A tryptophan on a strand of the target is the landmark of this site, which also takes in a neighbouring arginine, a loop and one face of a helix. The target is a bacterial HTH HARE-type domain-containing protein, and its partner is a 71-residue helical minibinder. None of these binders has been made or tested; structures and outcomes alike are computed.

Target sequence: MSARDDLVTAARSLRDQGMTAFSLADLLATARRYGSTFPDPELKKALEAVIASPDDAAQDHDVFVEVRKGWYRLRR

Starting binder: MNSLSSEERRKKHPRIEIIATIESIEMLLKDLKKAIEEGDFDDAEEIIDLLEQYDPVLARRYRELLRELRQ

The two are predicted to dock like this:
């Protein structure tokens, strides 16, 4: 399982709990609760790699939207 | 068990997520203070909306104060 996959699983769980956006702290805690073995820096780096950029057209790997600094949601 | 299952009651506020909630509220309150100091009231509204996910009572209080400030 990749760090990206662990973040998506965490985000889906948070969304299923009724959250529309999540802090980095929520994502990291939830990923670890659900069994991620990646260190926090690796999860953070993976998140940064899959955030939609304002300079980019929509890309296949864009999984998260940063709604404000430090706060994220799933794009889908 | 009692009238609600223990599992149902505990799923809303597991210990590890409680700590992350506290950290999230702290970040939001810090950001809200900065938004108010800068007069960025649209950002303050967004921050209060996020705060509501964690503490609806506190969010309601700040929303009312912000409405008064904007008028």
């Amino acid at each position: 399982m990749s760090a990206r996959d662990d973040l998506v699983t965490a985000a889906r769980s948070l969304r299923d709990q009724g959250m529309t956006a999540f802090s980095l702290a929520d994502l990291l805690a939830t990923a670890r609760r659900y069994g991620s073995t990646f260190p926090d820096p690796e999860l953070k780096k993976a998140l940064e790699a899959v955030i939609a950029s304002p300079d980019d057209a929509a890309q296949d790997h864009d999984v998260f939207v940063e709604v404000r600094k430090g706060w994220y949601r799933l794009r889908r | 068990m009692n009238s609600l299952s223990s599992e149902e009651r505990r799923k809303k506020h597991p210990r590890i997520e409680i700590i992350a909630t506290i950290e999230s509220i702290e970040m939001l309150l810090k950001d809200l203070k900065k938004a108010i100091e800068e007069g960025d009231f649209d950002d303050a509204e967004e921050i209060i909306d996020l705060l509501e996910q964690y503490d609806p009572v506190l969010a309601r209080r700040y929303r009312e104060l912000l409405r008064e400030l904007r008028q």

In the starting model, binder helices 2 and 3 gather Ser24, Leu28, Leu50 and Tyr54 around that tryptophan, target Trp71. Binder Asp31 and Asp43 form salt bridges with target Arg68.

The first variant changes glutamine 53 to serine and tyrosine 54 to leucine in binder helix 3. Gln53 hydrogen-bonds to target Thr20 and Ala21, while Tyr54 lies against target Met19, Asp26 and Trp71 and hydrogen-bonds to Asp26. So edited, the binder is predicted to bind much less strongly. No reliable placement emerges. Serine is probably too short to reach the loop, and leucine lacks tyrosine's ring and hydroxyl, but their effects cannot be separated.

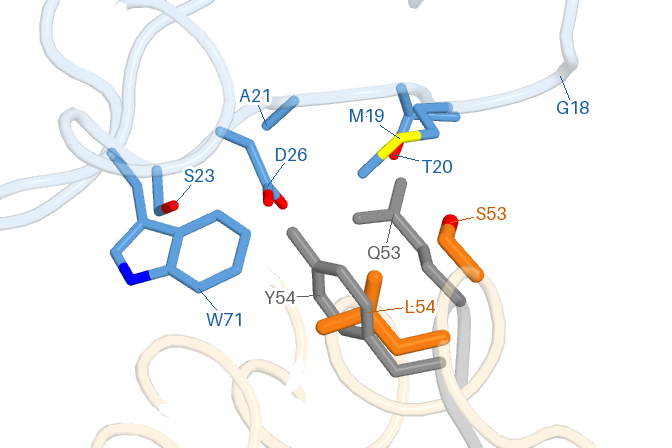
Glutamine 53 to serine and tyrosine 54 to leucine, with old side chains gray, new ones orange, and target residues including Thr20, Ala21, Asp26 and Trp71 blue. Dashes in these pictures mark polar contacts in a single prediction; the text counts only contacts that most of the models share.

Next comes leucine 28 to glutamine in helix 2, where the leucine rests on target Trp71. Assuming the starting binder acquires this edit, the modelled complex is far less stable. Gln28 still meets Trp71, and binder Met27 joins it. A polar amide is presumably a poor substitute for hydrocarbon beside the indole ring.

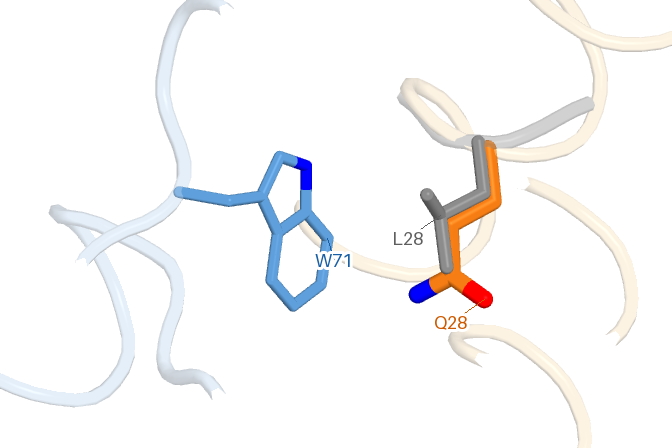
Leucine 28 to glutamine beside target Trp71.

Another variant combines glutamate 17 to glutamine with leucine 28 to tryptophan, both in helix 2. Glu17 has no persistent partner here, whereas Leu28 touches target Trp71. Evaluated by computation, the pair hurts binding badly. The binder cannot be placed with confidence. Tryptophan may be too bulky for the leucine's space, although this variant does not isolate it.

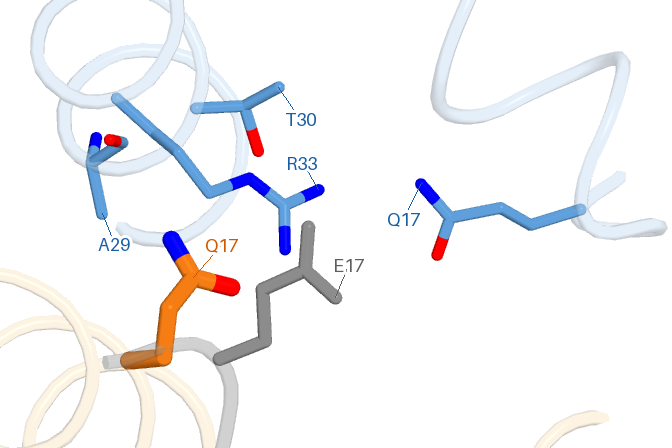
Glutamate 17 to glutamine, with target Ala29, Thr30 and Arg33.

Still working from the starting binder, consider isoleucine 16 to glutamate in helix 2 with isoleucine 47 to valine in helix 3. Ile16 sits against target Ala29, and Ile47 against target Arg68. Together the edits are expected to raise affinity, and this becomes the best design so far. Glu16 only grazes target Ala29 and Arg32, Val47 grazes Arg68, and binder Met27 settles on target Trp71. Glutamate may suit the positive charge nearby, or valine may let the helices seat better; neither can be credited alone.

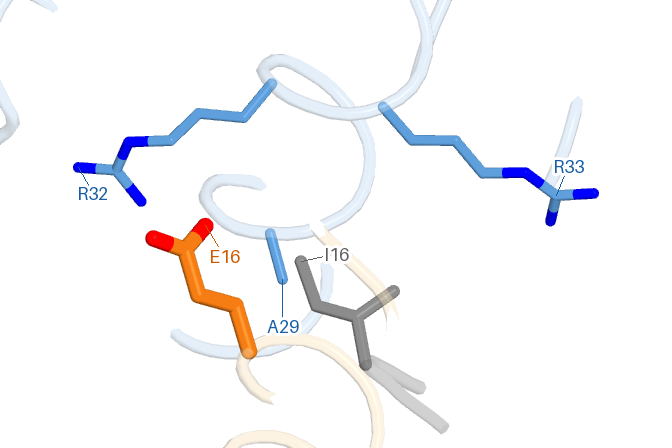
Isoleucine 16 to glutamate, with target Ala29, Arg32 and Arg33.

With Glu16 and Val47 carried forward, leucine 28 to phenylalanine alters the contact with target Trp71. The prediction classes it as strongly affinity-reducing, and gives no dependable arrangement of the complex. Since phenylalanine is also hydrophobic, the likely lesson is that this position needs leucine's size and shape as well as its nonpolar character.

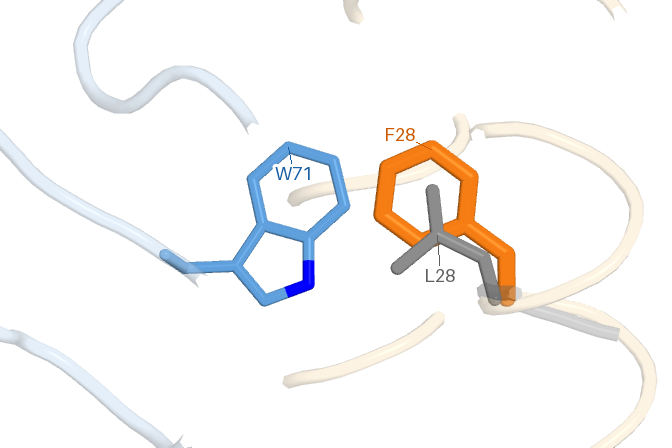
Leucine 28 to phenylalanine beside target Trp71.

In helix 1, arginine 9 to glutamate is paired with lysine 11 to arginine. Arg9 brushes target Arg33, Tyr34 and Gly35, and Lys11 has no lasting contact. With these edits the binder is predicted to bind about as strongly, and they are not kept. Neither new residue engages the target steadily, which probably explains why even a charge reversal matters little.

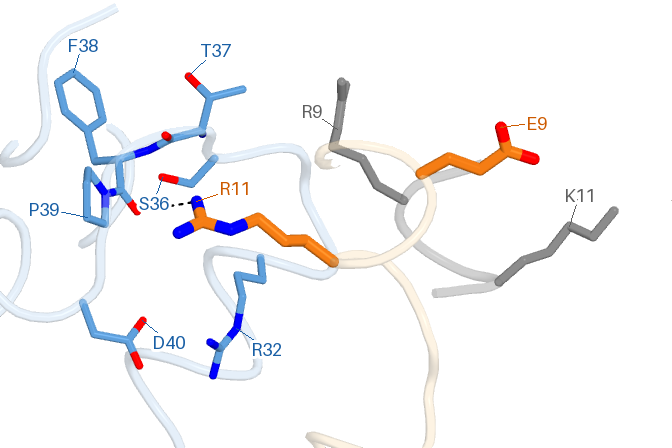
Arginine 9 to glutamate and lysine 11 to arginine, with the old binder overlaid on the new pose and target residues including Arg32, Ser36 and Asp40.

Leucine 28 to glutamine now returns in the binder carrying Glu16 and Val47, again replacing a neighbour of target Trp71. Once the binder acquires it, the computed complex is much less stable. The glutamine remains against the ring, so contact alone is not enough. Partly burying an amide probably costs interactions with water that this surface does not repay.

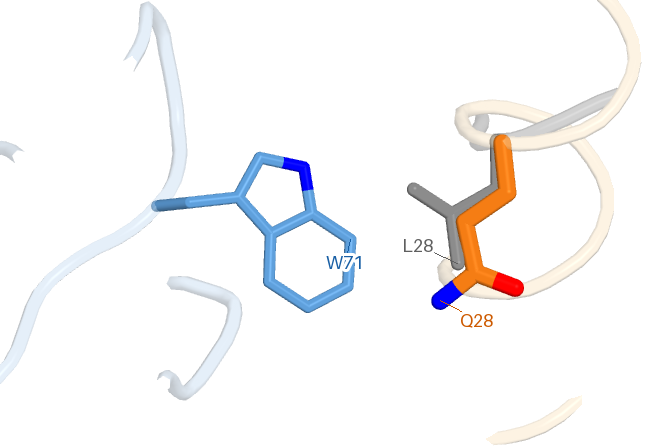
Leucine 28 to glutamine, drawn with target Trp71.

Arginine 10 to glutamine changes a helix 1 residue that only skims target Arg33. In the modelling, this neither helps nor hurts binding appreciably, and Arg10 stays. Gln10 has no regular partner, suggesting that the glancing contact contributes little.

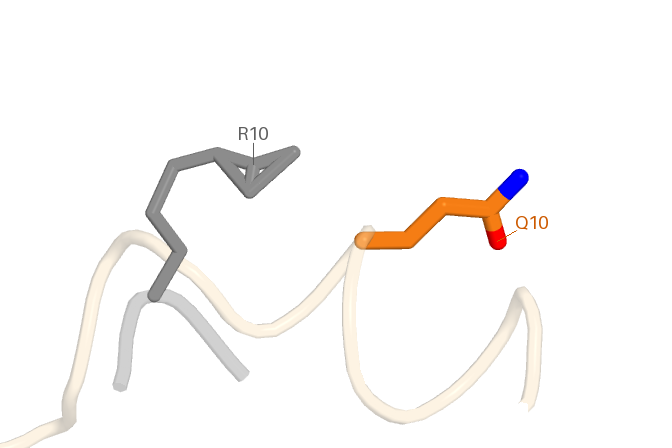
Arginine 10 to glutamine, with the old binder overlaid on the new pose and no target residue near enough to draw.

The next variant joins arginine 9 to glutamine with valine 47 to methionine. Arg9 lightly touches target Arg33, Tyr34 and Gly35, and Val47 just reaches target Arg68. The pair is expected to lower affinity sharply. Gln9 still brushes Arg33 and Tyr34, while Met47 presses on Arg68. Binder Arg10 gains a backbone hydrogen bond to Arg33, but binder Ser24 loses its packing with target Trp71. The longer methionine may disturb the central fit, though it is not tried alone.

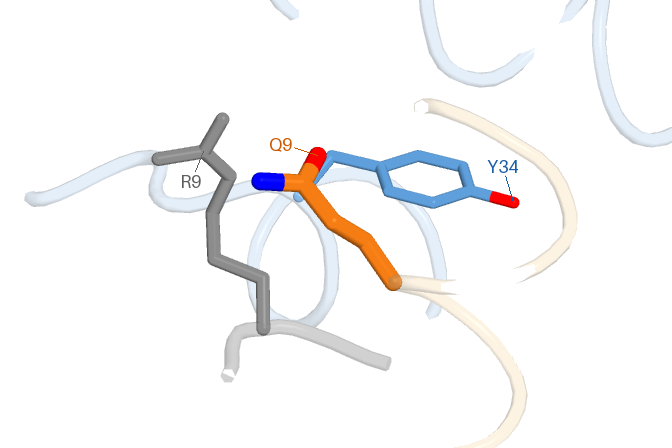
Arginine 9 to glutamine near target Tyr34, with the old binder overlaid on the new pose.

Now take serine 24 to aspartate in helix 2 with tyrosine 54 to leucine. Ser24 hydrogen-bonds to target Ser23 and touches Trp71; Tyr54 spans target Met19, Asp26 and Trp71. The computed verdict is strongly affinity-reducing. The binder shifts, Asp24 keeping only the Ser23 bond and Leu54 only the Trp71 contact. Binder His13, Ala20 and Met27 come away from target Arg33, Ala25 and Trp71, respectively. Both the added charge and the loss of tyrosine's hydrogen bond to Asp26 are plausible causes.

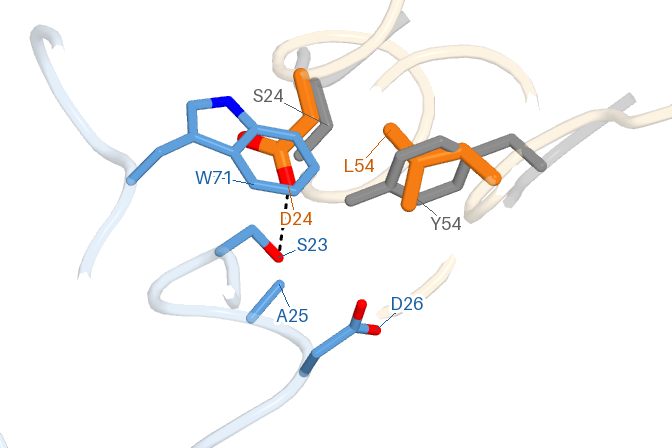
Serine 24 to aspartate and tyrosine 54 to leucine, with the old binder overlaid on the new pose beside target Ser23, Ala25, Asp26 and Trp71.

Glutamate 23 to isoleucine replaces a helix 2 residue that scarcely reaches target Ala25. Edited this way, the binder is predicted to bind more strongly, making it the best design so far. Ile23 fits against Ala25. Alanine's methyl group offers nothing to a carboxylate, so covering it with a nonpolar side chain probably accounts for the gain.

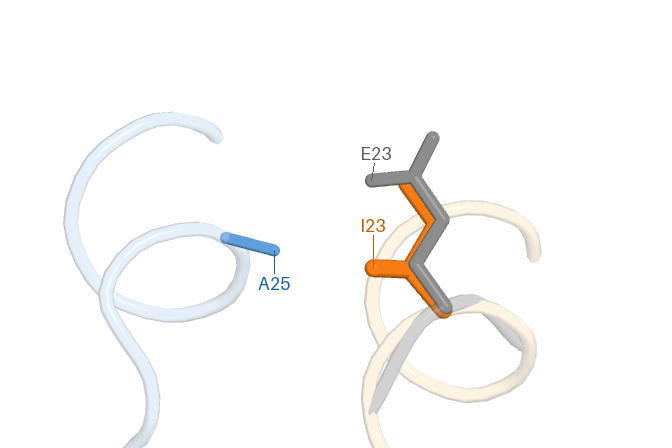
Glutamate 23 to isoleucine beside target Ala25.

With Ile23 retained, methionine 27 to arginine changes a helix 2 residue lying on target Trp71. Given this edit, the modelled complex is about as stable as before, and Met27 stays. Arg27 makes only light contact with target Lys69, Gly70 and Trp71. Close packing from this position therefore seems dispensable.

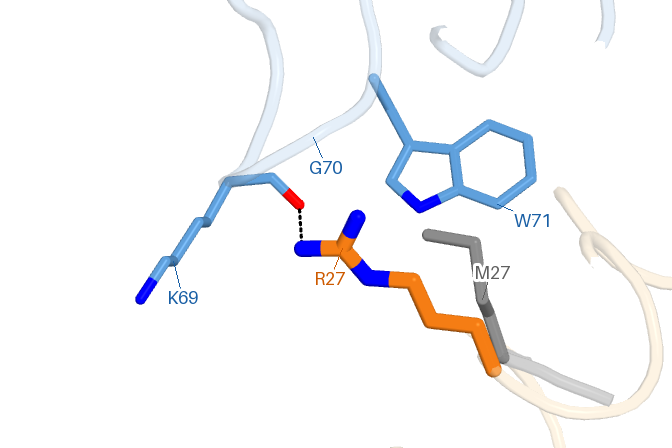
Methionine 27 to arginine, with target Lys69, Gly70 and Trp71.

Arginine 9 to phenylalanine comes with glutamate 17 to methionine. In the best design so far, Arg9 holds its positive charge near target Arg33, while Glu17 lies against Arg33 in a salt bridge. Computed binding is neither helped nor hurt overall, and neither edit is kept. Phe9 grazes Arg33, Met17 rests on target Ala29 and Thr30, and binder Glu16 leans on target Arg32. New packing and relieved repulsion may offset the lost salt bridge.

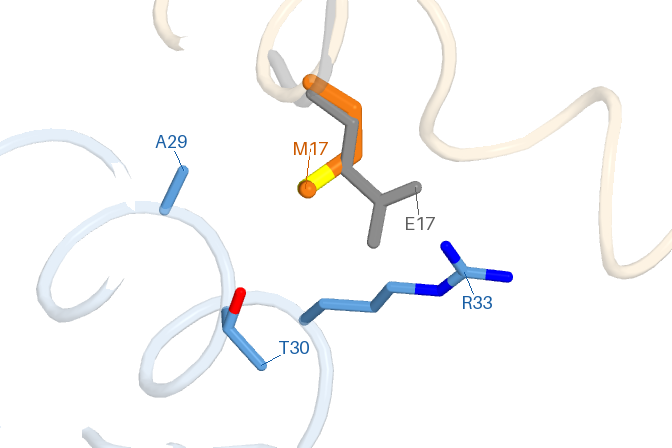
Glutamate 17 to methionine, with target Ala29, Thr30 and Arg33.

On its own, arginine 9 to asparagine removes that like charge beside target Arg33. It is expected to leave affinity essentially intact and is not adopted. Asn9 touches Arg33 and hydrogen-bonds to its backbone, and binder Ser6 hydrogen-bonds to target Tyr34. These peripheral bonds may merely replace ones made with water.

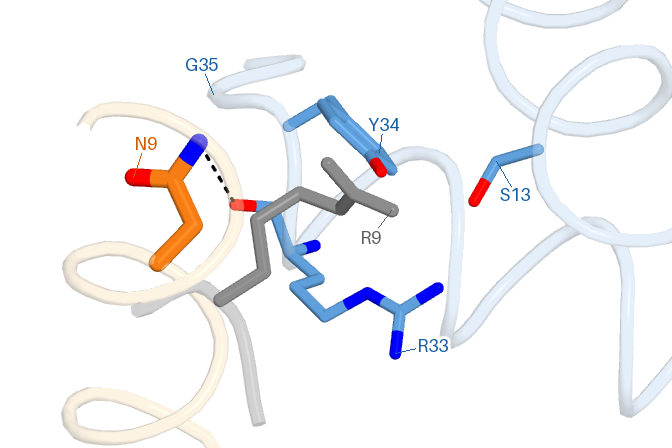
Arginine 9 to asparagine, with target Arg33, Tyr34 and Gly35.

Another variant pairs methionine 27 to tyrosine with leucine 50 to valine. Met27 touches target Trp71, and Leu50, in helix 3, lies against both Arg68 and Trp71. The prediction labels the pair strongly affinity-reducing. Tyr27 finds no stable contact, and Val50 keeps Trp71 but loses Arg68. Valine may be too short to span both, though the tyrosine could share the blame.

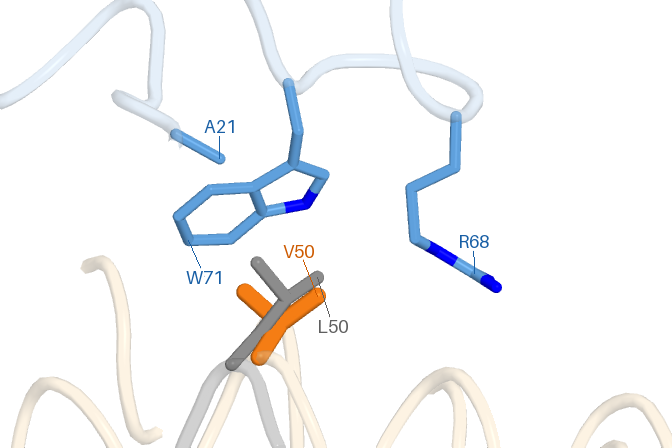
Leucine 50 to valine, with target Ala21, Arg68 and Trp71.

Leucine 50 to proline alters only the residue spanning target Arg68 and Trp71. With this edit, the binder is predicted to bind far less strongly. Pro50 retains just the Trp71 contact. Besides being short, proline lacks the backbone amide hydrogen that helices rely on, so it probably distorts helix 3.

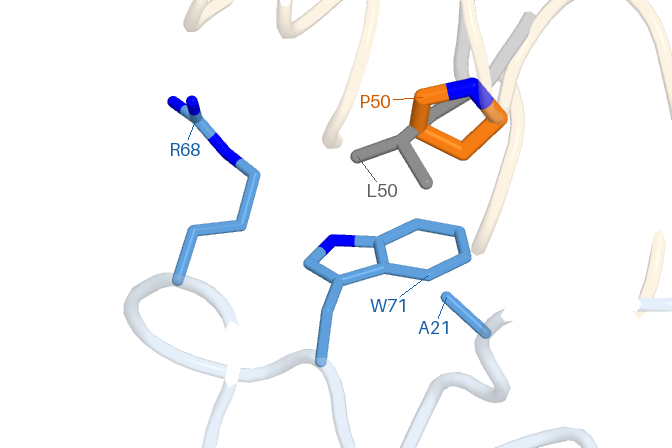
Leucine 50 to proline, with target Ala21, Arg68 and Trp71.

Glutamate 17 to aspartate shortens the side chain that forms a salt bridge with target Arg33. If the binder acquires it, the complex is expected to be about as stable as before, and Glu17 remains. Asp17 preserves both the packing and the bridge, although binder Glu46 loses its salt bridge with target Arg68. The flexible Arg33 can apparently accommodate either acid.

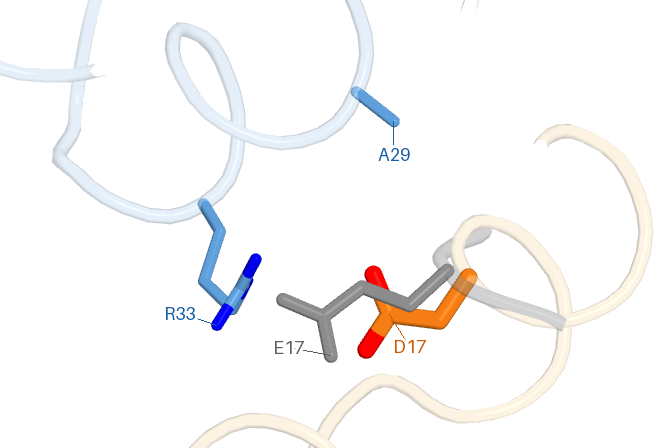
Glutamate 17 to aspartate, with target Ala29 and Arg33.

The best design overall carries isoleucine 16 to glutamate, glutamate 23 to isoleucine and isoleucine 47 to valine. It is predicted to bind far better than the starting binder, with a confidently modelled interface.

Final binder: MNSLSSEERRKKHPREEIIATIISIEMLLKDLKKAIEEGDFDDAEEVIDLLEQYDPVLARRYRELLRELRQ

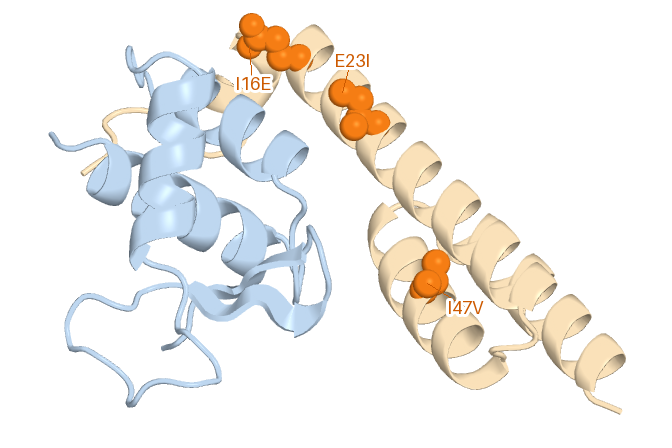
The whole final complex, with the target pale blue, the binder pale orange and the side chains that differ from the start as orange spheres.

The predictions favor a binder that fits helices 2 and 3 closely around target Trp71. The clearest preference is for leucine at binder position 28, where polar and aromatic replacements both fare poorly. The favored designs also keep Leu50 across target Arg68 and Trp71, a small Ser24 hydrogen-bonded to target Ser23, Gln53 reaching the target's loop backbone, and Tyr54 offering its ring for packing and its hydroxyl to target Asp26. The evidence for positions 24, 53 and 54 comes only from paired edits.

Around this centre, the predictions favor a hydrophobic residue at binder position 23 to cover target Ala25, and the combination of glutamate at 16 with a compact valine at 47. Binder Asp31, Asp43 and Glu46 complement target Arg68, though no variant edits them. Binder positions 9, 10, 11 and 17 tolerate varied chemistry, and 27 accepts arginine. The changes to avoid are added bulk or polarity at 28 and proline at 50, and, less certainly, a long side chain at 47, a charge at 24, or shorter residues at 50, 53 and 54.